Minibinder design against a Clostridium PBECR2 nuclease fold domain-containing protein

The starting design is a helical minibinder of 88 residues. Its second helix lies across the target, a PBECR2 nuclease fold domain-containing protein from Clostridium, with support from helices 1 and 5 and nearby loops. All structures and binding changes here are computed predictions, not laboratory measurements.

Target sequence: MGKTSEYMKIGTLTKEIATLKNFKYPGKVYAAPGVLKHIQKHKDKFSKTISNNLLSTMENILNDPDYVGCAPDKEGTSLELIKRIGDNMLLAIQFDTIDNYIYVASLYPITEAKLDNRLNSKRIVKV

Starting binder sequence: SNEFFDQLMDVDDEDDGSLDYVLHLLRSFRNNKDYMSKKDFDKAKKKLKRIVEKNIPNKDVKKALFKFIDKLDGSIADLKKEVERLMQ

Co-folded model of the target and the binder:
């Protein structure tokens, strides 16, 4: 058999959070092994607590974000979840309409200036 | 500019190109193709082909990945199965 079931569930996106920025697909969220390995390779951008607890950090952001946003022009299929965990950590997720699941696109810190700019432009909203 | 495009341009062609990560990048490229300028789309395509060229030694797998990059309309789950078969 192939290795098509290697994706790791990080949690479930609630309808309540999804609708804050018109994301159309609440449900289970997955991270491919390659994404996790890539994020771990760049762990020098994170606190030690985050890098040692990557999956639980993603789950915590998913379940209890401080801000929710959407990249311009991607309303409905993309969502940005931001939580202050020392740094402002951004979990980017996207729905794959062909394979029909929500996947982790990336995880990275954003600066206070970038956060403020996105609040002022209404790209993100406080939860 | 598109957030996927910016992240893709930051990928180290020689360091981050595992097959699993390439498959993720292809999923993201297909899902973001309509949110880039023509210029950025062409750059992203070239970048992904470079990553594949530098990191994927199997000629049959490389060919399948290049074919996907040129079309961007299929299932990544199906592409993964095909790639796994070609590696056997």
């Amino acid at each position: 058999m192939g290795k098509t079931s290697e994706y790791m569930k990080i949690g479930t996106l609630t309808k309540e959070i999804a609708t804050l920025k018109n994301f159309k697909y609440p449900g289970k969220v997955y991270a491919a092994p390659g994404v996790l390995k890539h994020i771990q390779k760049h762990k020098d951008k994170f606190s030690k607590t985050i890098s040692n607890n990557l999956l639980s950090t993603m789950e915590n952001i998913l379940n209890d974000p401080d801000y929710v946003g959407c990249a311009p022009d991607k309303e409905g299929t993309s969502l940005e979840l931001i939580k202050r965990i020392g740094d402002n950590m951004l979990l980017a997720i996207q729905f794959d309409t062909i394979d029909n699941y929500i996947y982790v696109a990336s995880l990275y810190p954003i600066t206070e200036a970038k956060l403020d700019n996105r609040l002022n432009s209404k790209r993100i909203v406080k939860v | 500019s598109n957030e996927f495009f910016d992240q893709l341009m930051d990928v180290d062609d020689e360091d981050d190109g595992s097959l699993d990560y390439v498959l993720h990048l292809l999923r993201s490229f297909r899902n973001n193709k309509d949110y880039m300028s023509k210029k950025d789309f062409d750059k992203a395509k070239k970048k992904l082909k470079r990553i594949v060229e530098k990191n994927i030694p199997n000629k049959d797998v490389k060919k399948a990945l290049f074919k996907f990059i040129d079309k961007l309309d299929g299932s990544i789950a199906d592409l993964k199965k095909e790639v796994e078969r070609l590696m056997q």

Binder His24 rests on target Val35, Tyr103 and Ala105. Binder Arg27 and Arg30 face the target's acidic Asp96/Asp99 patch, while Asn32 and Tyr35 meet target Lys74. Each candidate mutates the running best, initially this design, and replaces it only if predicted binding improves.

1. The mutation p.Asn32Ser shortens a helix 2 residue that hydrogen-bonds to target Lys74 and Gln94. Think of it as a predicted downgrade to binding. Serine keeps the lysine bond, but both it and binder Asn31 lose their bonds to target Gln94, suggesting that asparagine's reach matters.

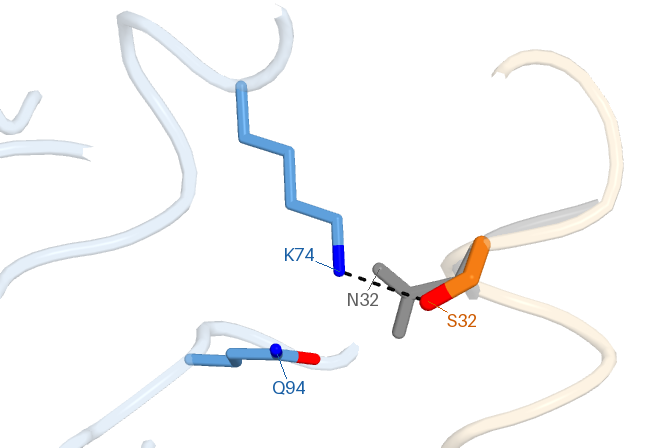
Binder p.Asn32Ser beside target Lys74 and Gln94, with the old side chain gray, the new one orange and target residues blue. Only one of the repeated predictions is pictured each time, with dashes for its possible hydrogen bonds; the discussion ignores those that don't recur across predictions.

2. In p.Tyr35His, a smaller ring replaces the helix 2 tyrosine lying against target Asp73 and Lys74. Relative to the running best, this candidate probably binds about the same. Histidine preserves the packing and bonds to the backbone of target Asp73, with no evident benefit.

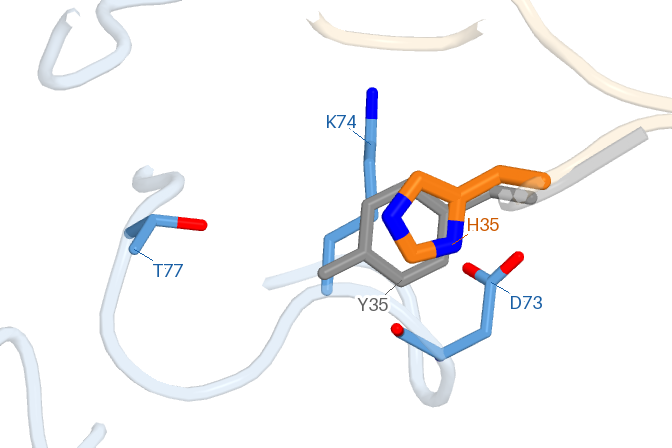
Binder p.Tyr35His with target Asp73 and Lys74.

3. Candidate p.Tyr35Gln + p.Asp73Glu + p.Ile76His changes that tyrosine, a binder loop aspartate grazing target Ile98, and a helix 5 residue whose backbone bonds to target Asp99. Its status: predicted affinity diminished. Gln35 and His76 keep their predecessors' contacts, Glu73 finds no stable partner, and binder Asn31 loses its bond to target Gln94. No single mutation can be blamed.

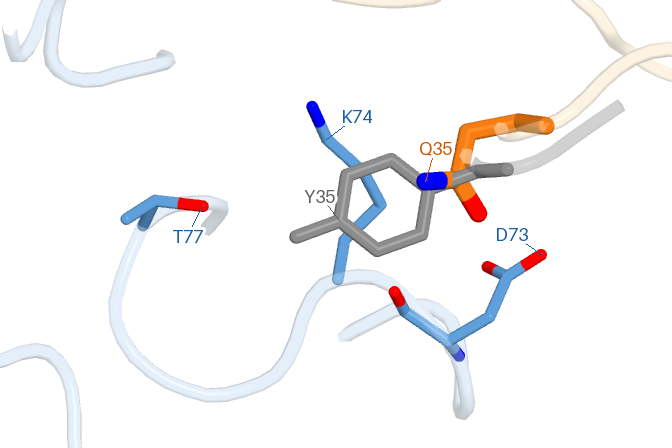
Binder p.Tyr35Gln with target Asp73 and Lys74.

4. On helix 1, p.Glu3Ser replaces a glutamate salt-bridged to target Arg118 and Arg123. Think of it as roughly neutral for predicted binding. Serine only brushes target Lys74, so those bridges seem to contribute little.

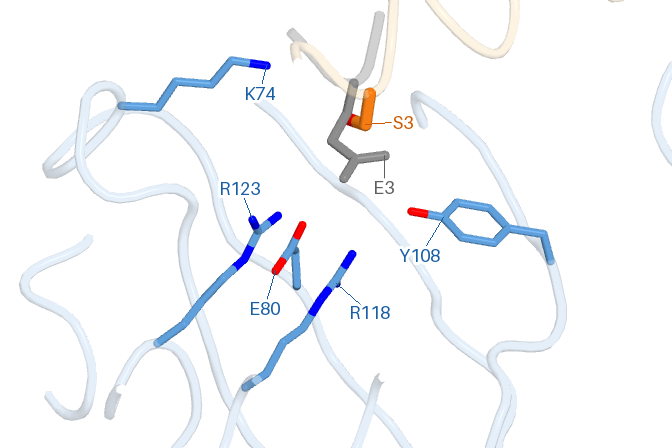
Binder p.Glu3Ser with target Lys74, Arg118 and Arg123.

5. Candidate p.Asp15Tyr + p.Asp16Glu + p.Ser75Asn alters binder loops. Asp15 bonds through its backbone to target Lys41, Asp16 pairs with that lysine and bonds to target His42, and Ser75 bonds to target Asp99. Relative to the running best, it probably binds far worse. Tyr15 keeps the backbone bond, while Glu16 bonds to target His38 and His42 but loses the salt bridge. Asn75 and binder Ala77 both lose their bonds to target Asp99. Either site could explain the drop.

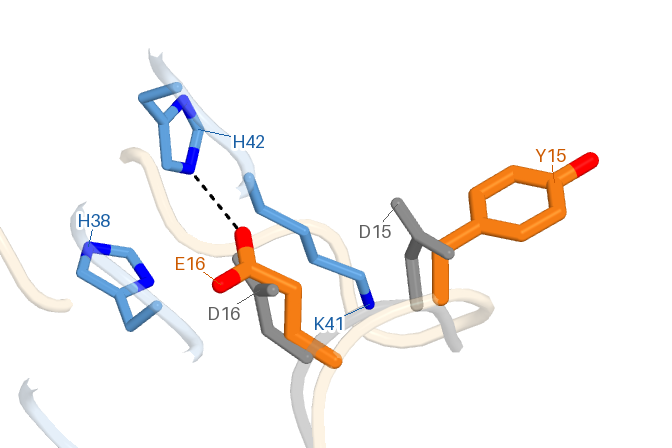
Binder p.Asp15Tyr + p.Asp16Glu with target His38, Lys41 and His42.

6. Midway along helix 2, p.Ser28Lys lengthens a residue that just reaches target Tyr103. Its status: predicted affinity sharply diminished. Lysine presses against target Tyr103 and Ala105 and bonds to the latter's backbone, but other binder bonds to target Gln94 and Ser106 disappear. Its bulk may push the binder out of position.

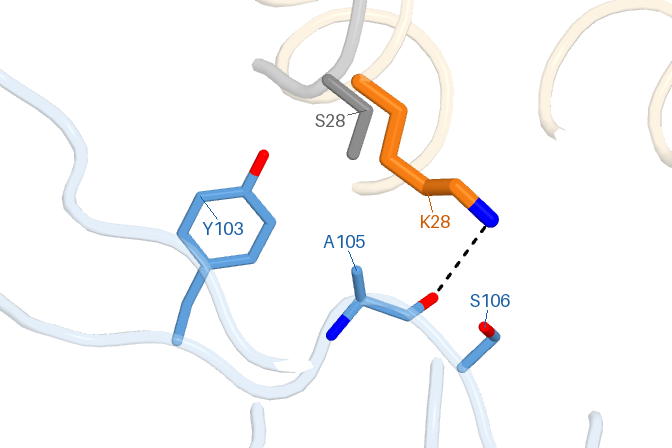
Binder p.Ser28Lys with target Tyr103, Ala105 and Ser106.

7. Candidate p.His24Pro + p.Lys80Trp + p.Glu84Tyr replaces the central histidine, which bonds to the backbone of target Ala105. On helix 5, Lys80 pairs with target Glu6, and Glu84 skims target Lys3 and Thr4. Think of the set as a large predicted downgrade. Trp80 and Tyr84 both contact target Glu6, while Pro24 touches only target Ala32 and Val35. Proline loses the histidine's bond and may distort helix 2, though its effect is not isolated.

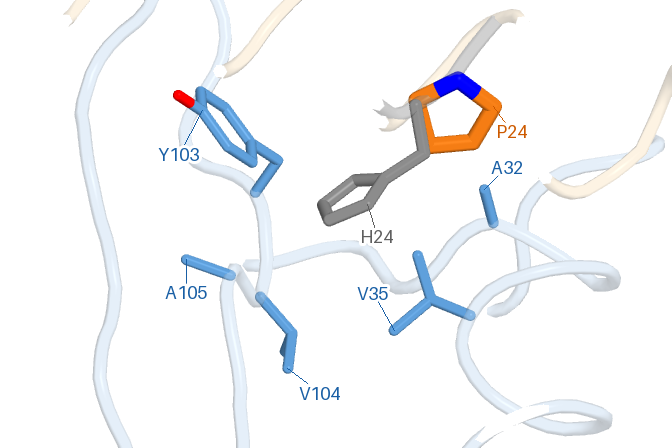
Binder p.His24Pro with target Ala32, Val35, Tyr103 and Ala105.

8. With p.Asn32Val, a nonpolar side chain replaces the amide bonded to target Lys74 and Gln94. Relative to the running best, it probably binds far worse. Valine merely leans on the lysine, and binder Asn31 loses its bond to target Gln94. Together with serine's smaller loss, this suggests position 32 needs hydrogen bonding.

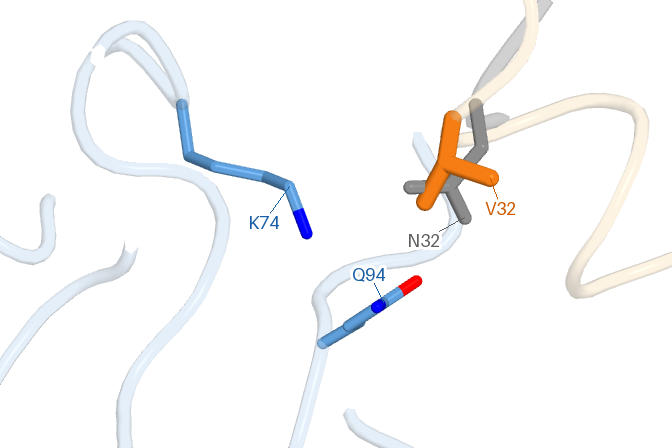
Binder p.Asn32Val with target Lys74 and Gln94.

9. Candidate p.Gln7Arg + p.Phe66Lys + p.Ile76Val changes a helix 1 glutamine bonded to target Ser106, a helix 4 residue without lasting target contact, and the isoleucine whose backbone bonds to target Asp99. Its status: predicted affinity improved, so all three mutations carry forward. Arg7 lies against target Tyr108, Lys66 stays unengaged, and Val76 keeps the backbone bond. Arginine packs well on aromatic rings, a plausible but untested explanation.

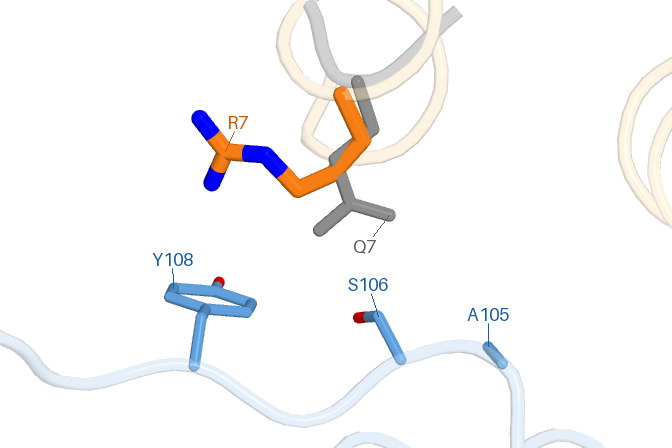
Binder p.Gln7Arg with target Ser106 and Tyr108.

10. On helix 2, p.Tyr21Phe removes the hydroxyl from a residue that covers target Gly34, Val35 and His38 and bonds to that histidine. Think of it as about neutral in the predictions. Phenylalanine still meets target Gly34 and His38, so the ring probably matters more than the bond.

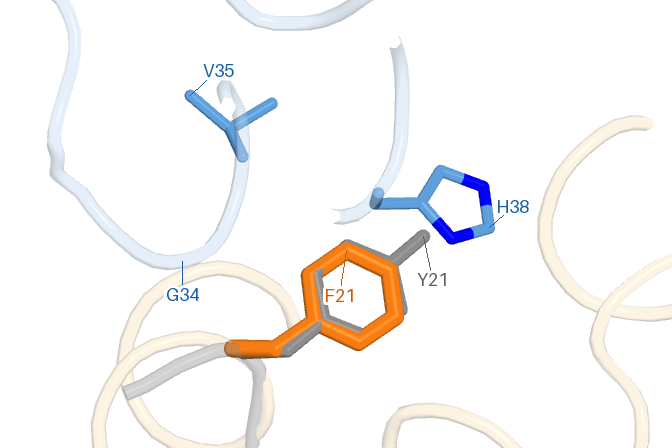
Binder p.Tyr21Phe with target Gly34, Val35 and His38.

11. Candidate p.Leu23Gln + p.Tyr35His + p.Ser75Val changes a helix 2 leucine with no regular target partner, the tyrosine on target Asp73 and Lys74, and the serine bonded to target Asp99. Relative to the running best, it probably binds far worse. His35 behaves as before, Gln23 and Val75 lack stable target contacts, and binder Asp16 and His24 lose their links to target Lys41 and Ala105, respectively. Since His35 alone is neutral in candidate 2, suspicion falls on the other mutations.

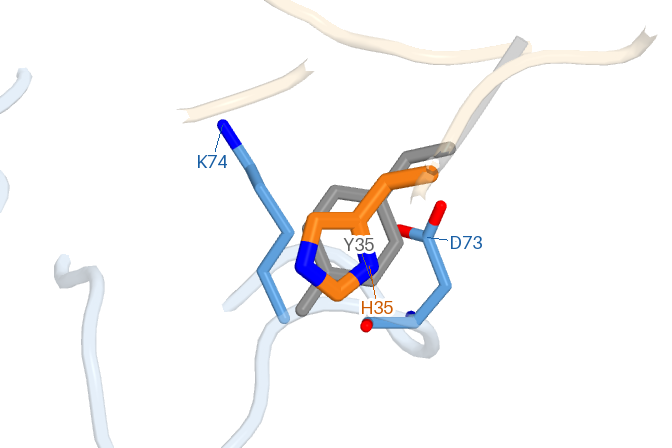
Binder p.Tyr35His with target Asp73 and Lys74.

12. On helix 5, p.Ala77Phe enlarges a residue that touches target Lys3 and bonds through its backbone to target Asp99. Its status: predicted affinity improved, and Phe77 carries forward. It keeps those contacts and spreads over target Tyr7, Asp99 and Tyr101, probably filling space that alanine leaves open.

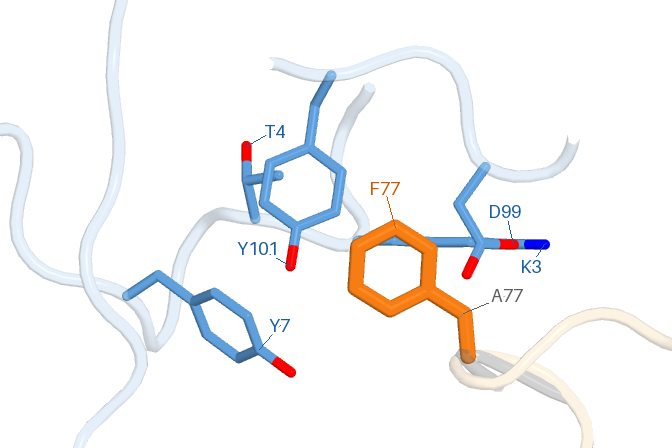
Binder p.Ala77Phe with target Lys3, Tyr7, Asp99 and Tyr101.

13. Near the binder's amino terminus, p.Asn2Asp puts a charge on a residue grazing target Lys74. Think of it as a predicted upgrade, which joins the running best. Aspartate forms a salt bridge with that lysine, apparently outweighing the loss of binder Asn31's bond to target Gln94.

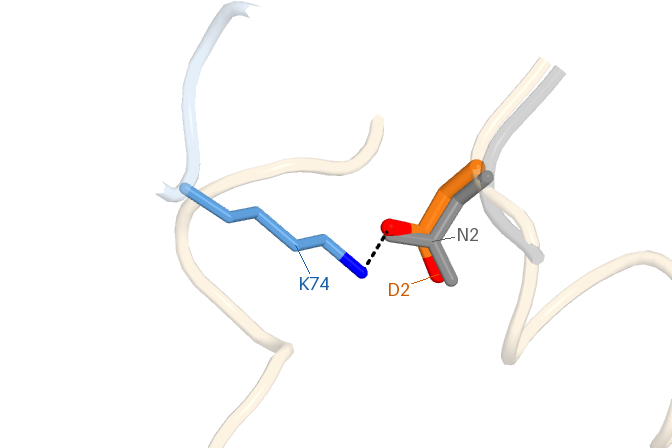
Binder p.Asn2Asp with target Lys74.

14. Candidate p.Asp20Glu + p.Val76Leu + p.Glu84Ser changes a helix 2 aspartate resting on target Pro33, the valine bonded to target Asp99, and a glutamate near the similarly charged target Glu6. Relative to the running best, it probably binds about the same. Glu20 loosens its contact, Leu76 keeps the backbone bond, and Ser84 disengages. Reduced repulsion may offset losses such as binder Phe77's bond to target Asp99.

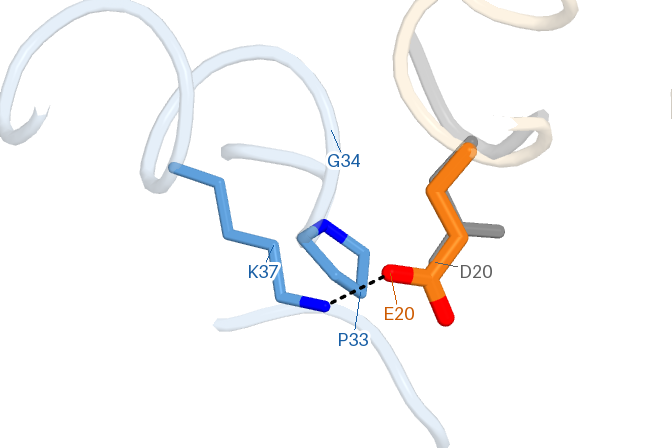
Binder p.Asp20Glu with target Pro33, Gly34 and Lys37.

15. The mutation p.Phe77Ile replaces the ring lying on target Tyr7, Asp99 and Tyr101. Its status: predicted affinity roughly retained. Isoleucine settles against target Lys3 and Asp99 and keeps the backbone bond, suggesting that bulk beyond alanine matters more than aromaticity.

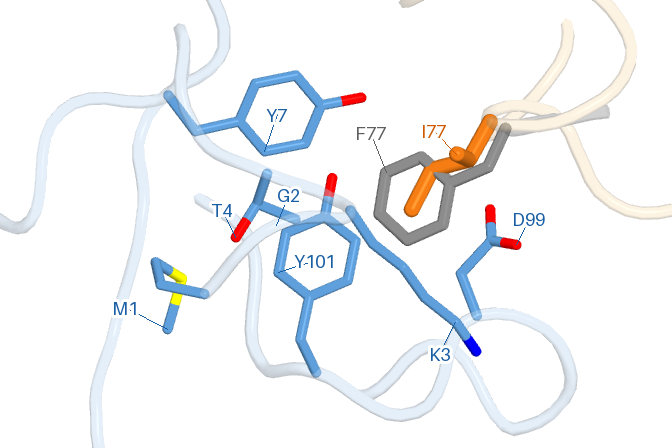
Binder p.Phe77Ile with target Lys3, Tyr7, Asp99 and Tyr101.

16. On helix 2, p.Arg27Glu reverses a charge paired with target Asp96 and Asp99. Think of it as about neutral for predicted binding. Despite facing acids, glutamate keeps arginine's packing against target Tyr101 and Tyr103 and its bond to the former. Binder Arg30 gains a bridge to target Asp99, which may compensate.

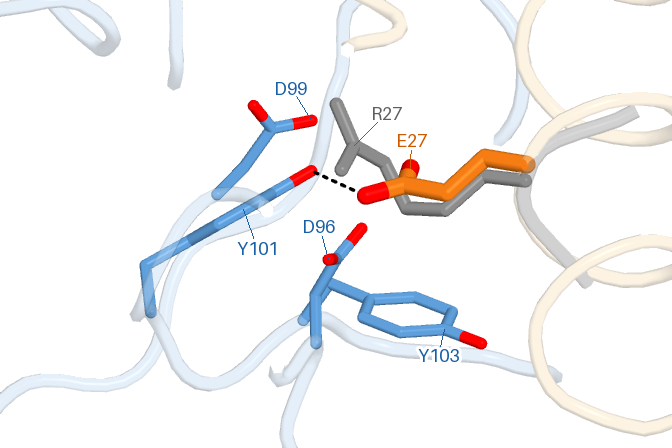
Binder p.Arg27Glu with target Asp96, Asp99, Tyr101 and Tyr103.

17. Candidate p.Arg7Gln + p.Phe77Arg + p.Lys80Arg changes the arginine on target Tyr108, the ring on target Tyr7 and Tyr101, and a lysine now only skimming target Glu6. Relative to the running best, it probably binds about the same. Gln7 regains target Ser106, Arg77 bonds to target Asp99 but nears the positive target Lys3, and Arg80 bridges to target Glu6. Gains and losses may cancel.

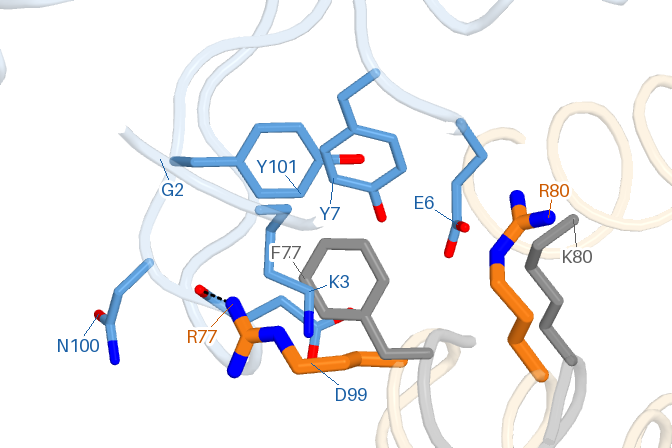
Binder p.Phe77Arg + p.Lys80Arg with target Lys3, Glu6 and Asp99.

18. Candidate p.His24Leu + p.Arg30Trp + p.Lys81Tyr replaces the histidine on target Val35, Tyr103 and Ala105, the arginine on target Asp96 and Ile98, and a helix 5 lysine without lasting target contact. Its status: predicted affinity sharply diminished. The binder cannot be placed reliably, so no new contacts explain the result. Losing His24 or Arg30 is a plausible cause.

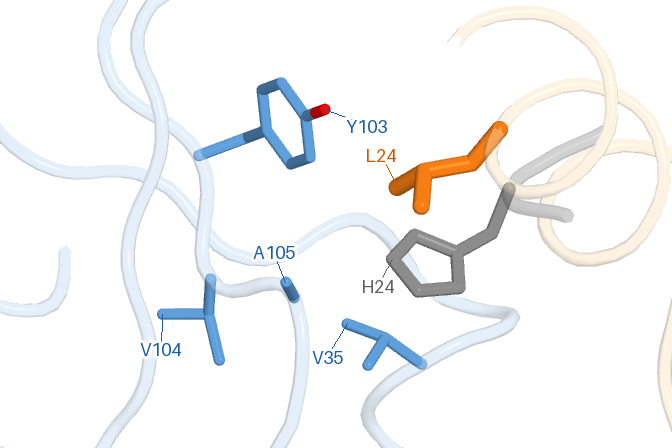
Binder p.His24Leu with target Val35, Tyr103 and Ala105.

The best design overall is candidate 13, carrying p.Asn2Asp + p.Gln7Arg + p.Phe66Lys + p.Ile76Val + p.Ala77Phe. It is predicted to bind far better than the start, with a confidently modelled interface.

Final binder sequence: SDEFFDRLMDVDDEDDGSLDYVLHLLRSFRNNKDYMSKKDFDKAKKKLKRIVEKNIPNKDVKKALKKFIDKLDGSVFDLKKEVERLMQ

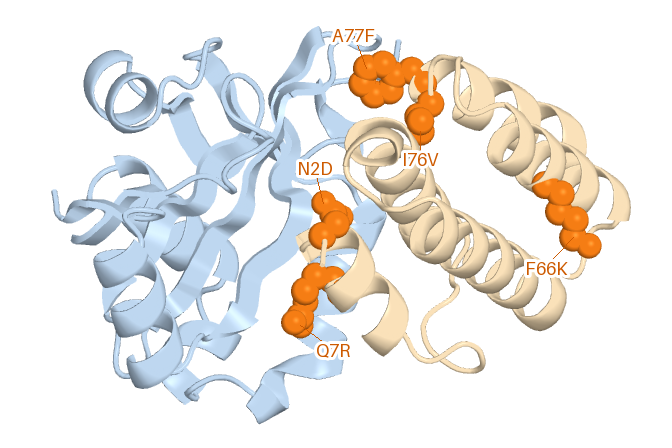
The final complex, with the target pale blue, the binder pale orange and side chains that differ from the start as orange spheres.

Against this target, the predictions favor a binder anchored by helix 2, with a ring at position 21, a small residue at 28, tyrosine or histidine at 35, and asparagine at 32 to link target Lys74 and Gln94. They also favor an acid at binder position 2, facing that lysine, and a bulky hydrophobic residue at 77. Binder Arg7, Lys66 and Val76 are supported only as a group. Binder Asp16, His24, Arg30 and Ser75 look worth keeping for their polar contacts, although that evidence also comes from combined mutations. Charge at binder positions 3 and 27 appears flexible. The predictions argue against lysine at 28, serine or valine at 32 and, less directly, proline within helix 2.